The starting design is an 82-residue minibinder that lays two helices against a HAD family phosphatase from an Elusimicrobiota bacterium.

Target sequence: MKRRNKRFRAVFFDIGNVLLRFEPGCMLRKFVQALGKNPTKVMAFLKAKGLIDSIERGRLPPQELYRRFCEYFGYQGSFKAFKRLWSDHFTLEPSTAAMLRAAAKRHKVYLLSNTNQIHYEFIRENYAFPRHIHGAFLSYELGLRKPEPAIYREALKRARVAPAETVFIDDVPENVEAARKVGINAILYPGPKELKRRLTELGVL

Starting design: MSDESEEEKELLKEILDLLRRLLNPSFLEFMEEVVEIRDKIEKVKDEEIREELQDLLERISEKALDSYEETFEEIRELKKRI

A model of the two together, with the target as the first chain:
């Protein structure tokens, strides 16, 4: 029986709330406890105009973020301690990680993530799924963010795949819609059970 | 049968995941509003009133974070029972 040509050649996975859950209140509590500061002061730092955008575009290096953190809070911890405090807030989605690994057996698998250098370095050190990917398209390395069309086009170029050959999974509707507009077959993350069903239907699993 | 029990466990896991996903966007929106209000409070010229408003916002924020944690813990405890 002859094998059919694969409909898709590449699968791009978001990290946040697809592979790793993020609980914002739990994160906030950890900062409050470590700093001994009121939640409003912590929120003000984290939501400072342009901060997340700068770190996610690679415009604010880790050492400079640490310096600002120390200055704002009077933080006395080391850079190493700061990186752990900044990052140790993720919980693995084991089913999605397994799907990523399975897809990688027969497809090019990439991460496509709005993230910062400190988070991604922590993720590589503490989770297995980065060992099974063909590459990672990270906002802080590219200087581009989802839902900007440029990040999708750059990812496709680097992966050497056409949009129509590419599946993308993300939990943010705007990111999914933007991917669809450049011709990518994007899935709004529906939870692990339904994702498995959809990827099986598409021949990815 | 064990198939029915497994289907029930999967449904319960799905419901708990949906509840968690409902909680988190609301809290993120709340955090944004707190910062916006804090910025407005800092523009108040009357120092006594400014300090009272800051104090009130801090108490509101602490209560909201406590409530988030209680709700999150309830979801976690229910998940353990599955």
């Amino acid at each position: 029986m002859k094998r059919r040509n694969k409909r898709f050649r590449a699968v791009f996975f978001d990290i946040g709330n697809v592979l790793l859950r993020f609980e914002p209140g739990c994160m906030l509590r950890k900062f409050v406890q470590a700093l001994g500061k009121n939640p409003t002061k912590v929120m003000a730092f984290l939501k400072a105009k342009g901060l997340i955008d700068s770190i996610e575009r690679g415009r604010l290096p880790p050492q400079e973020l640490y310096r600002r953190f120390c200055e704002y809070f009077g933080y006395q911890g080391s850079f190493k301690a700061f990186k752990r405090l900044w990052s140790d807030h993720f919980t693995l989605e084991p089913s999605t990680a397994a799907m990523l690994r399975a897809a990688a057996k027969r497809h090019k698998v990439y991460l496509l993530s709005n993230t910062n250098q400190i988070h991604y370095e922590f993720i590589r050190e503490n989770y297995a799924f980065p060992r099974h990917i063909h590459g990672a398209f990270l906002s802080y390395e590219l200087g581009l963010r989802k839902p900007e069309p440029a990040i999708y086009r750059e990812a496709l170029k680097r992966a050497r795949v056409a949009p129509a050959e590419t599946v993308f999974i993300d939990d943010v509707p705007e990111n999914v819609e933007a991917a669809r507009k450049v011709g990518i077959n994007a899935i709004l993350y529906p939870g692990p059970k339904e994702l498995k069903r959809r990827l099986t239907e598409l021949g990815v699993l | 049968m064990s198939d029915e029990s497994e289907e029930e466990k999967e449904l319960l896991k799905e419901i708990l995941d949906l509840l968690r996903r409902l909680l988190n966007p609301s809290f993120l929106e709340f955090m944004e509003e707190v910062v916006e209000i804090r910025d407005k409070i800092e523009k108040v010229k009357d120092e006594e009133i400014r300090e009272e408003l800051q104090d009130l916002l801090e108490r509101i924020s602490e209560k909201a974070l406590d409530s988030y944690e209680e709700t999150f813990e309830e979801i976690r405890e229910l998940k353990k029972r599955i």

On binder helix 1, F27 rests against target P24, G25 and L28, while binder M31, V34 and V35 gather around target M43. On helix 2, L65 meets target G25, L28, R29 and P39, and binder Y68 hydrogen-bonds to the backbone of target G25. Salt bridges join binder R20 to target E23, and binder D66 and E69 to target R29.

All structures and binding effects here are computed, and none is measured in a laboratory. Each design is made from the incumbent, the best design so far.

## Design 1: positions 61 and 65

With S to H at position 61 and L to F at position 65, predicted binding is greatly reduced. In the incumbent, L65 nestles among target G25, L28, R29 and P39, and binder S61 grazes target P39, T40 and M43. The variant cannot be placed reliably on the target. The bulkier rings may crowd this surface, but neither edit can be blamed alone.

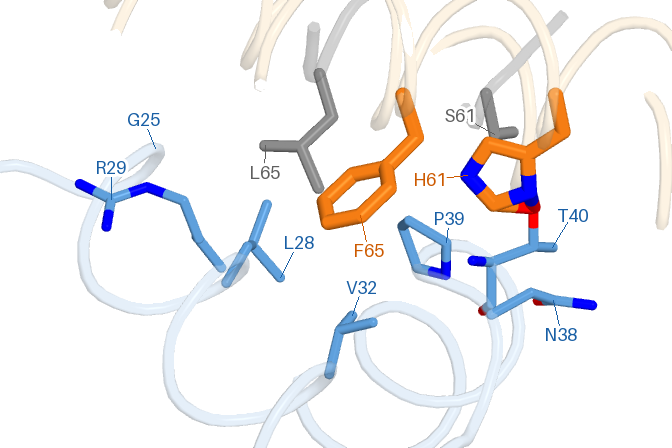
The edits L to F at position 65 and S to H at position 61, with old side chains gray, new ones orange, and target residues including L28, R29 and P39 blue. The close-ups each come from a single predicted structure, whose polar contacts are dashed; only those that persist from model to model count as bonds in the text.

## Design 2: positions 20 and 65

The design combining R to Y at position 20 with L to T at position 65 is expected to be a much weaker binder than the incumbent. No dependable binding mode emerges. Tyrosine lacks the charge that pairs binder R20 with target E23, and the small, polar threonine is probably a poor substitute for leucine against target L28 and P39.

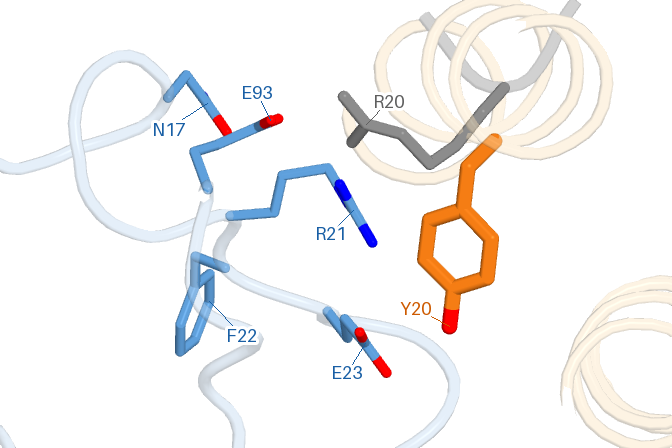
R to Y at position 20, beside target R21, F22 and E23.

## Design 3: positions 20 and 58

After R to N at position 20 and E to A at position 58, predicted binding is essentially unchanged, and the incumbent stays. Binder N20 hydrogen-bonds to target E23 in place of the salt bridge, and no longer holds a positive charge near target R21, so loss and relief may cancel. Binder A58 still touches target N38, as the glutamate does.

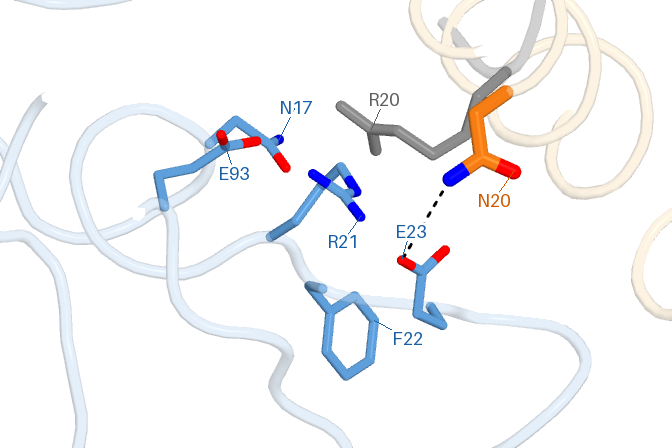
R to N at position 20, with target R21 and E23 nearby.

## Design 4: positions 27 and 69

Pairing F to E at position 27 with E to R at position 69 is predicted to impair binding severely. The variant has no trustworthy placement, so the old contacts must guide us. A carboxylate replaces the ring that covers target P24, G25 and L28, and an arginine replaces a salt-bridge partner of target R29. Either burying a charge or bringing like charges together could be costly.

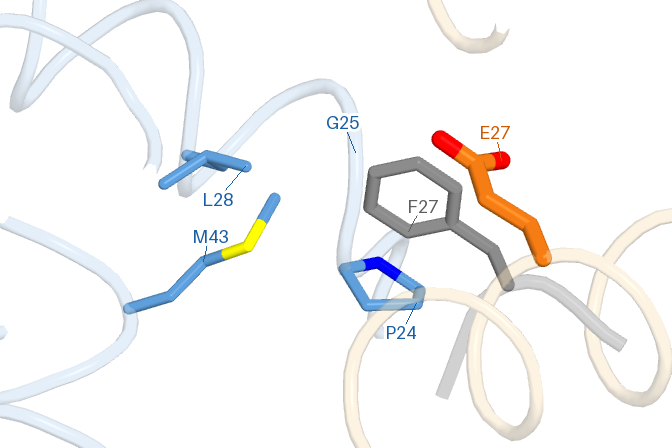
F to E at position 27, overlaid on the earlier design's pose near target P24, G25 and L28.

## Design 5: positions 57 and 68

With L to V at position 57 and Y to V at position 68, the design underperforms the incumbent in silico by a wide margin. Position 57 only brushes target T40 either way. Binder V68, however, loses the tyrosine's hydrogen bond to target G25 and hardly reaches that residue. The binder's N24 hydrogen bond to target E23 and its F72 contact with target C26 also disappear. Position 68 is the likelier cause, though it is not isolated.

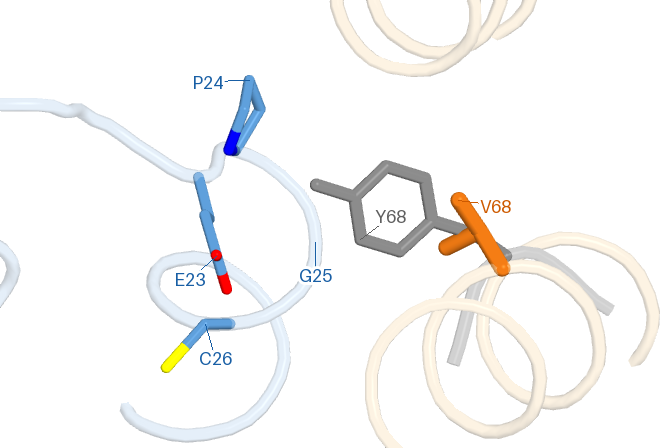
Y to V at position 68, facing target E23 through C26.

## Design 6: position 35

A single edit, V to S at position 35, sharply reduces predicted binding. The valine lies against target M43 and K47, whereas serine keeps only K47. Methionine offers a nonpolar surface, and a small hydroxyl side chain seems ill suited to covering it.

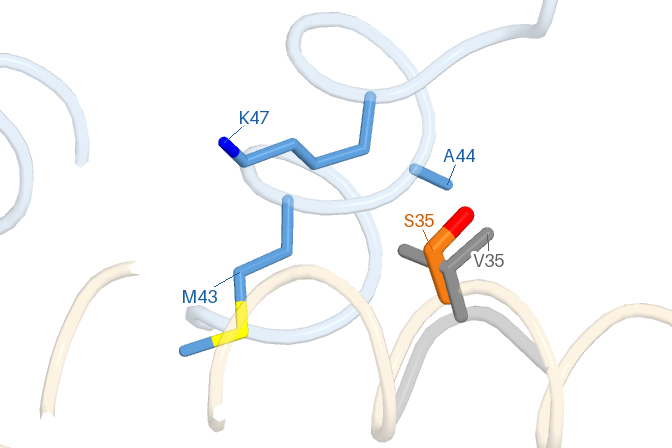
V to S at position 35, next to target M43, A44 and K47.

## Design 7: positions 31 and 57

The edits M to W at position 31 and L to F at position 57 are expected to give a far weaker binder. Binder M31 fits against target M43 and K47, and binder L57 just reaches target T40. With the aromatic replacements, the arrangement of the complex becomes uncertain. A rigid tryptophan may not fit where flexible methionine does, although the phenylalanine could also contribute.

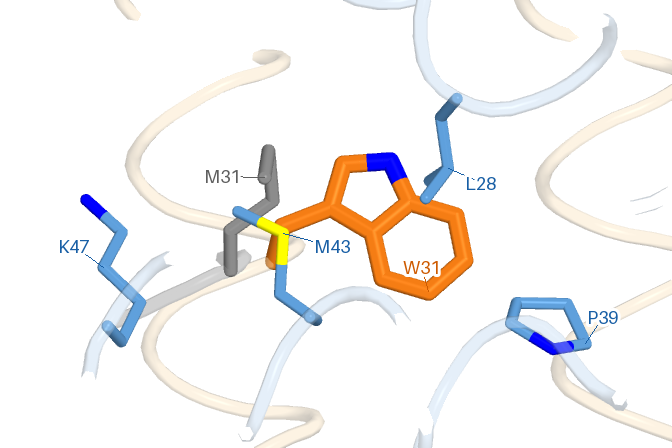
M to W at position 31, among target L28, P39, M43 and K47.

## Design 8: position 32

With E to D at position 32, predicted binding is improved. The glutamate makes only glancing contact with target K47, but the aspartate sits against it and forms a salt bridge. Since the charge is the same, the gain probably comes from geometry, with the shorter side chain presenting its carboxylate better. This design becomes the incumbent, and D32 is carried forward.

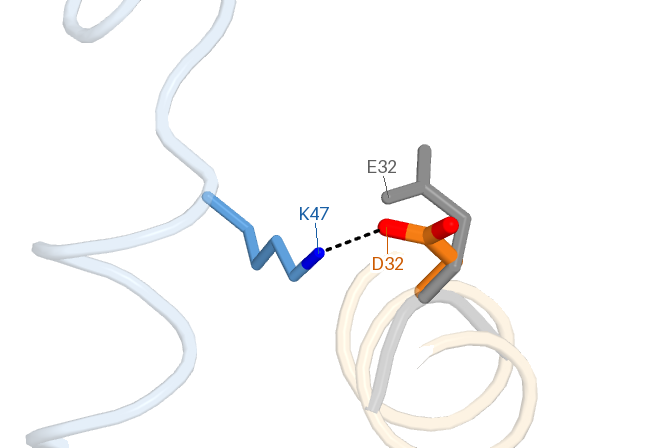
E to D at position 32, alongside target K47.

## Design 9: positions 27 and 62

Together, F to L at position 27 and E to W at position 62 are predicted to impair binding greatly. Binder L27 keeps target P24 but loses G25 and L28. Binder W62 adds target V32 and N38 to the existing contact with P39. The tryptophan may fail to repay the loss at position 27, or may carry its own cost: touching more of the target is no guarantee of a gain.

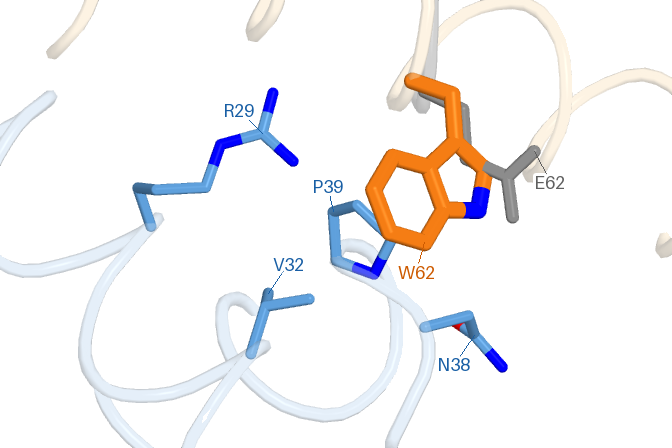
E to W at position 62, near target V32, N38 and P39.

## Design 10: positions 38 and 58

The design with R to H at position 38 and E to Y at position 58 outperforms the incumbent in silico. Binder H38 keeps the arginine's contact with target T40 but gives up A44. Binder Y58 extends from target N38 to T40, and its backbone now hydrogen-bonds to N38, as does binder S61. Better pairing with this asparagine may explain the gain, though the edits cannot be separated. Both join D32 in the new incumbent.

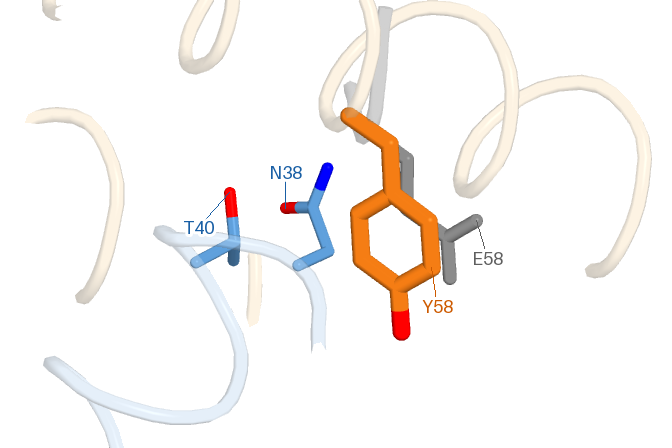
E to Y at position 58, beside target N38 and T40.

## Design 11: positions 64 and 76

Predicted binding is greatly reduced by A to G at position 64 together with R to Y at position 76. Neither original residue touches the target consistently, and the variant finds no convincing placement, so contacts do not explain the result. One possibility is that glycine destabilizes helix 2 right beside binder L65.

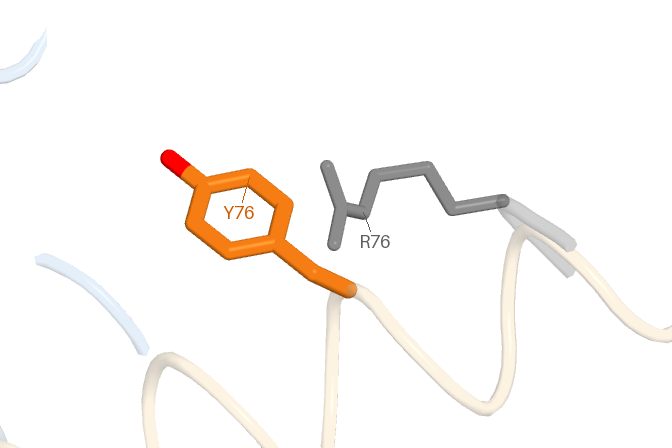
R to Y at position 76, overlaid on the earlier design's pose, with no target residue close enough to draw.

## Design 12: position 35

With V to A at position 35, the design is expected to be a weaker binder. In the incumbent, valine touches target M43, A44 and K47, while alanine reaches only K47. Hydrogen bonds from binder Y58, S61 and E62 to target N38 also vanish, although binder F30 and V34 pick up target M43. Alanine and serine both lose M43, suggesting that size matters here as well as polarity.

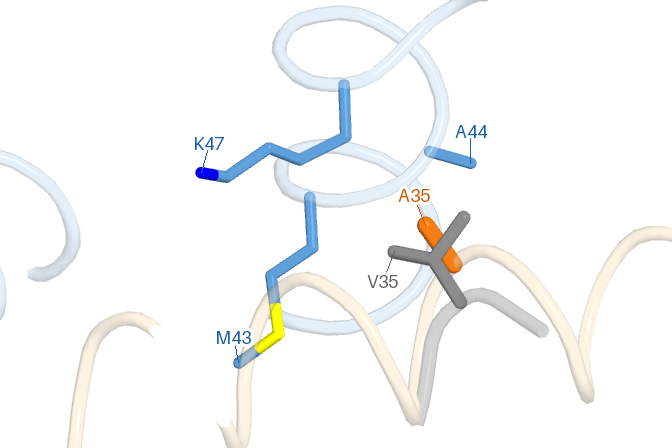
V to A at position 35, facing target M43, A44 and K47.

## Design 13: positions 27 and 66

Carrying F to M at position 27 and D to S at position 66, this design heavily underperforms in silico. Methionine retains target P24 and G25 but misses L28, and serine gives up the salt bridge to target R29. Binder Y58 also loses its hydrogen bond to target N38 and its contact with T40. Both nonpolar and polar losses could contribute.

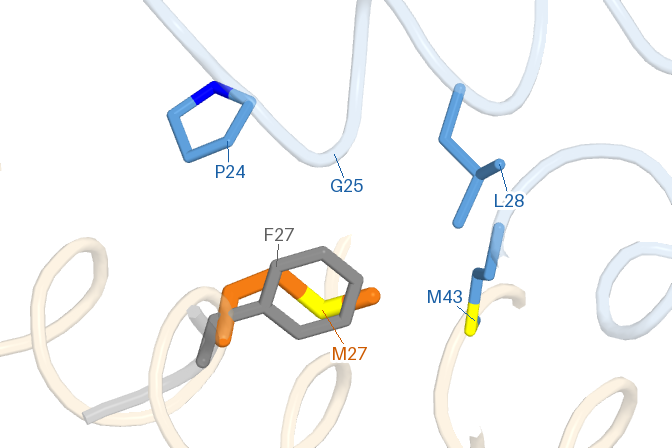
F to M at position 27, near target P24, G25, L28 and M43.

## Design 14: positions 57 and 58

The combination of L to F at position 57 and Y to R at position 58 is predicted to impair binding severely. In the incumbent, both residues lean on target T40, and binder Y58 also engages target N38. The variant's position is too uncertain to assign contacts. Extra bulk at 57 or a positive charge at 58 may be responsible.

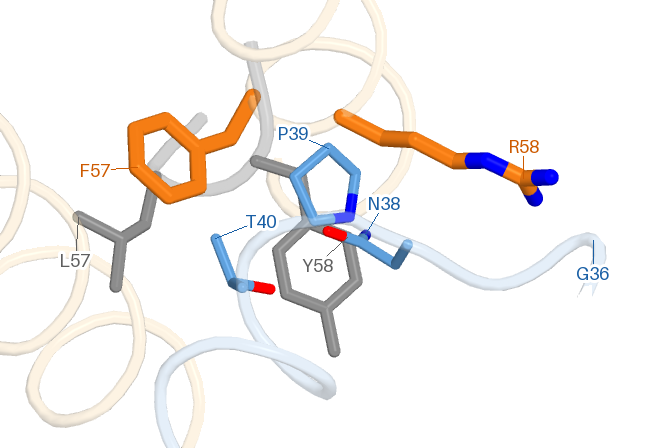
Y to R at position 58 and L to F at position 57, beside target N38, P39 and T40.

## Design 15: position 27

On its own, F to M at position 27 greatly reduces predicted binding. Methionine again touches target P24 and G25 without reaching L28, and binder S61 and E62 lose their hydrogen bonds to target N38. This edit therefore suffices for a large loss without any change at position 66. Leucine also misses target L28, so the broad phenyl ring appears to span this patch better than either aliphatic chain.

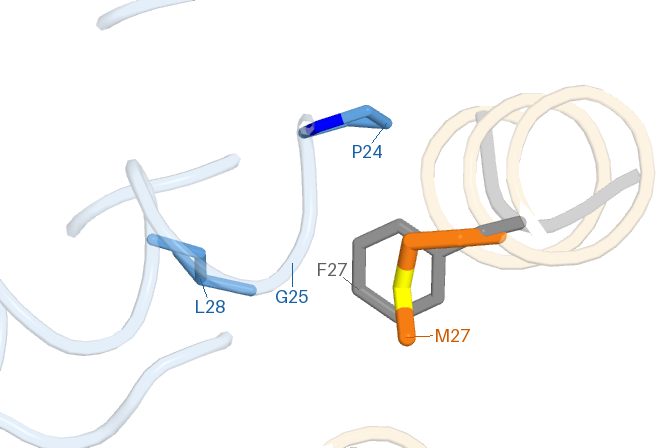
F to M at position 27, with target P24, G25 and L28.

## Design 16: positions 25 and 58

With P to R at position 25 and Y to E at position 58, the design is expected to be a stronger binder. Position 25 has no lasting target contact before or after. The restored E58 touches and hydrogen-bonds to target N38 but lacks the tyrosine's contact with T40, and binder S61 and E62 lose their bonds to N38. Meanwhile, binder M31, V34 and H38 gain contacts with target K47, M43 and A44, respectively. Removing a proline may let helix 1 settle better, but neither edit is tested alone. Both pass into the new incumbent.

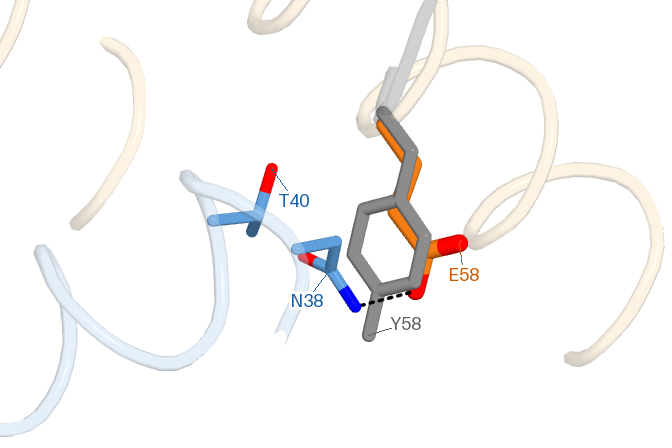
Y to E at position 58, next to target N38 and T40.

## Design 17: positions 68 and 72

After Y to T at position 68 and F to D at position 72, the design underperforms the incumbent in silico by a large margin. Threonine loses both the packing and the hydrogen bond at target G25. Aspartate replaces a ring resting on target E23 and C26 with a negative charge close to E23. Lost contact and repulsion probably act together.

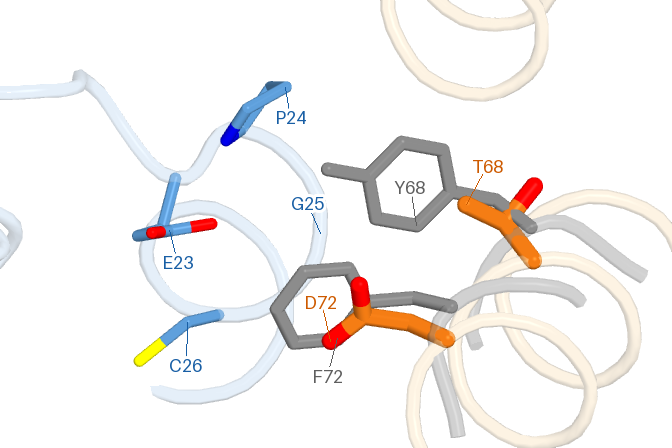
Y to T at position 68 and F to D at position 72, facing target E23 through C26.

## What this target wants

The best design overall is design 16: MSDESEEEKELLKEILDLLRRLLNRSFLEFMDEVVEIHDKIEKVKDEEIREELQDLLERISEKALDSYEETFEEIRELKKRI

It differs from the start by P to R at position 25, E to D at position 32 and R to H at position 38, with position 58 back at glutamate. It is expected to be a much stronger binder than the start, and its interface is modelled with confidence.

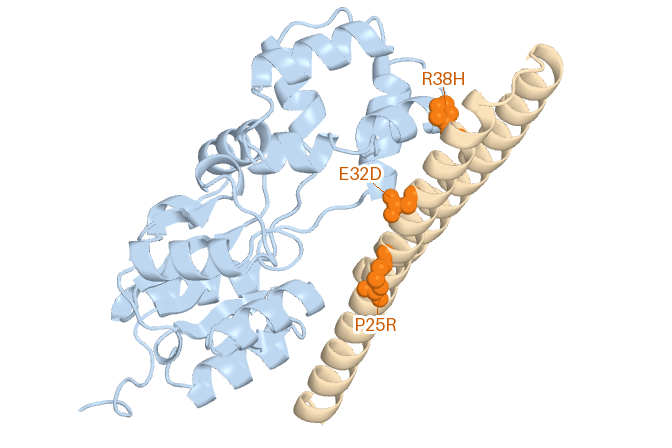
The final complex, with the target pale blue, the binder pale orange, and side chains that differ from the start as orange spheres.

The predictions favor a closely fitted nonpolar center. The clearest evidence, from single edits, supports phenylalanine at binder position 27 across target P24, G25 and L28, valine at 35 against target M43, and, beside these, aspartate at 32 paired with target K47. Paired edits suggest, less firmly, keeping binder M31, L65, Y68 and F72, along with the acidic D66 and E69 facing target R29. Binder positions 20, 38 and 58 accept some variety, and a hydrogen bond from 58 to target N38 accompanies both gains involving that position.

The predictions disfavor shrinking the side chains at binder positions 27 and 35. More tentatively, they argue against aromatic bulk at 31, 57 or 65, small residues at 68, glycine at 64, and new like charges beside target E23 or R29.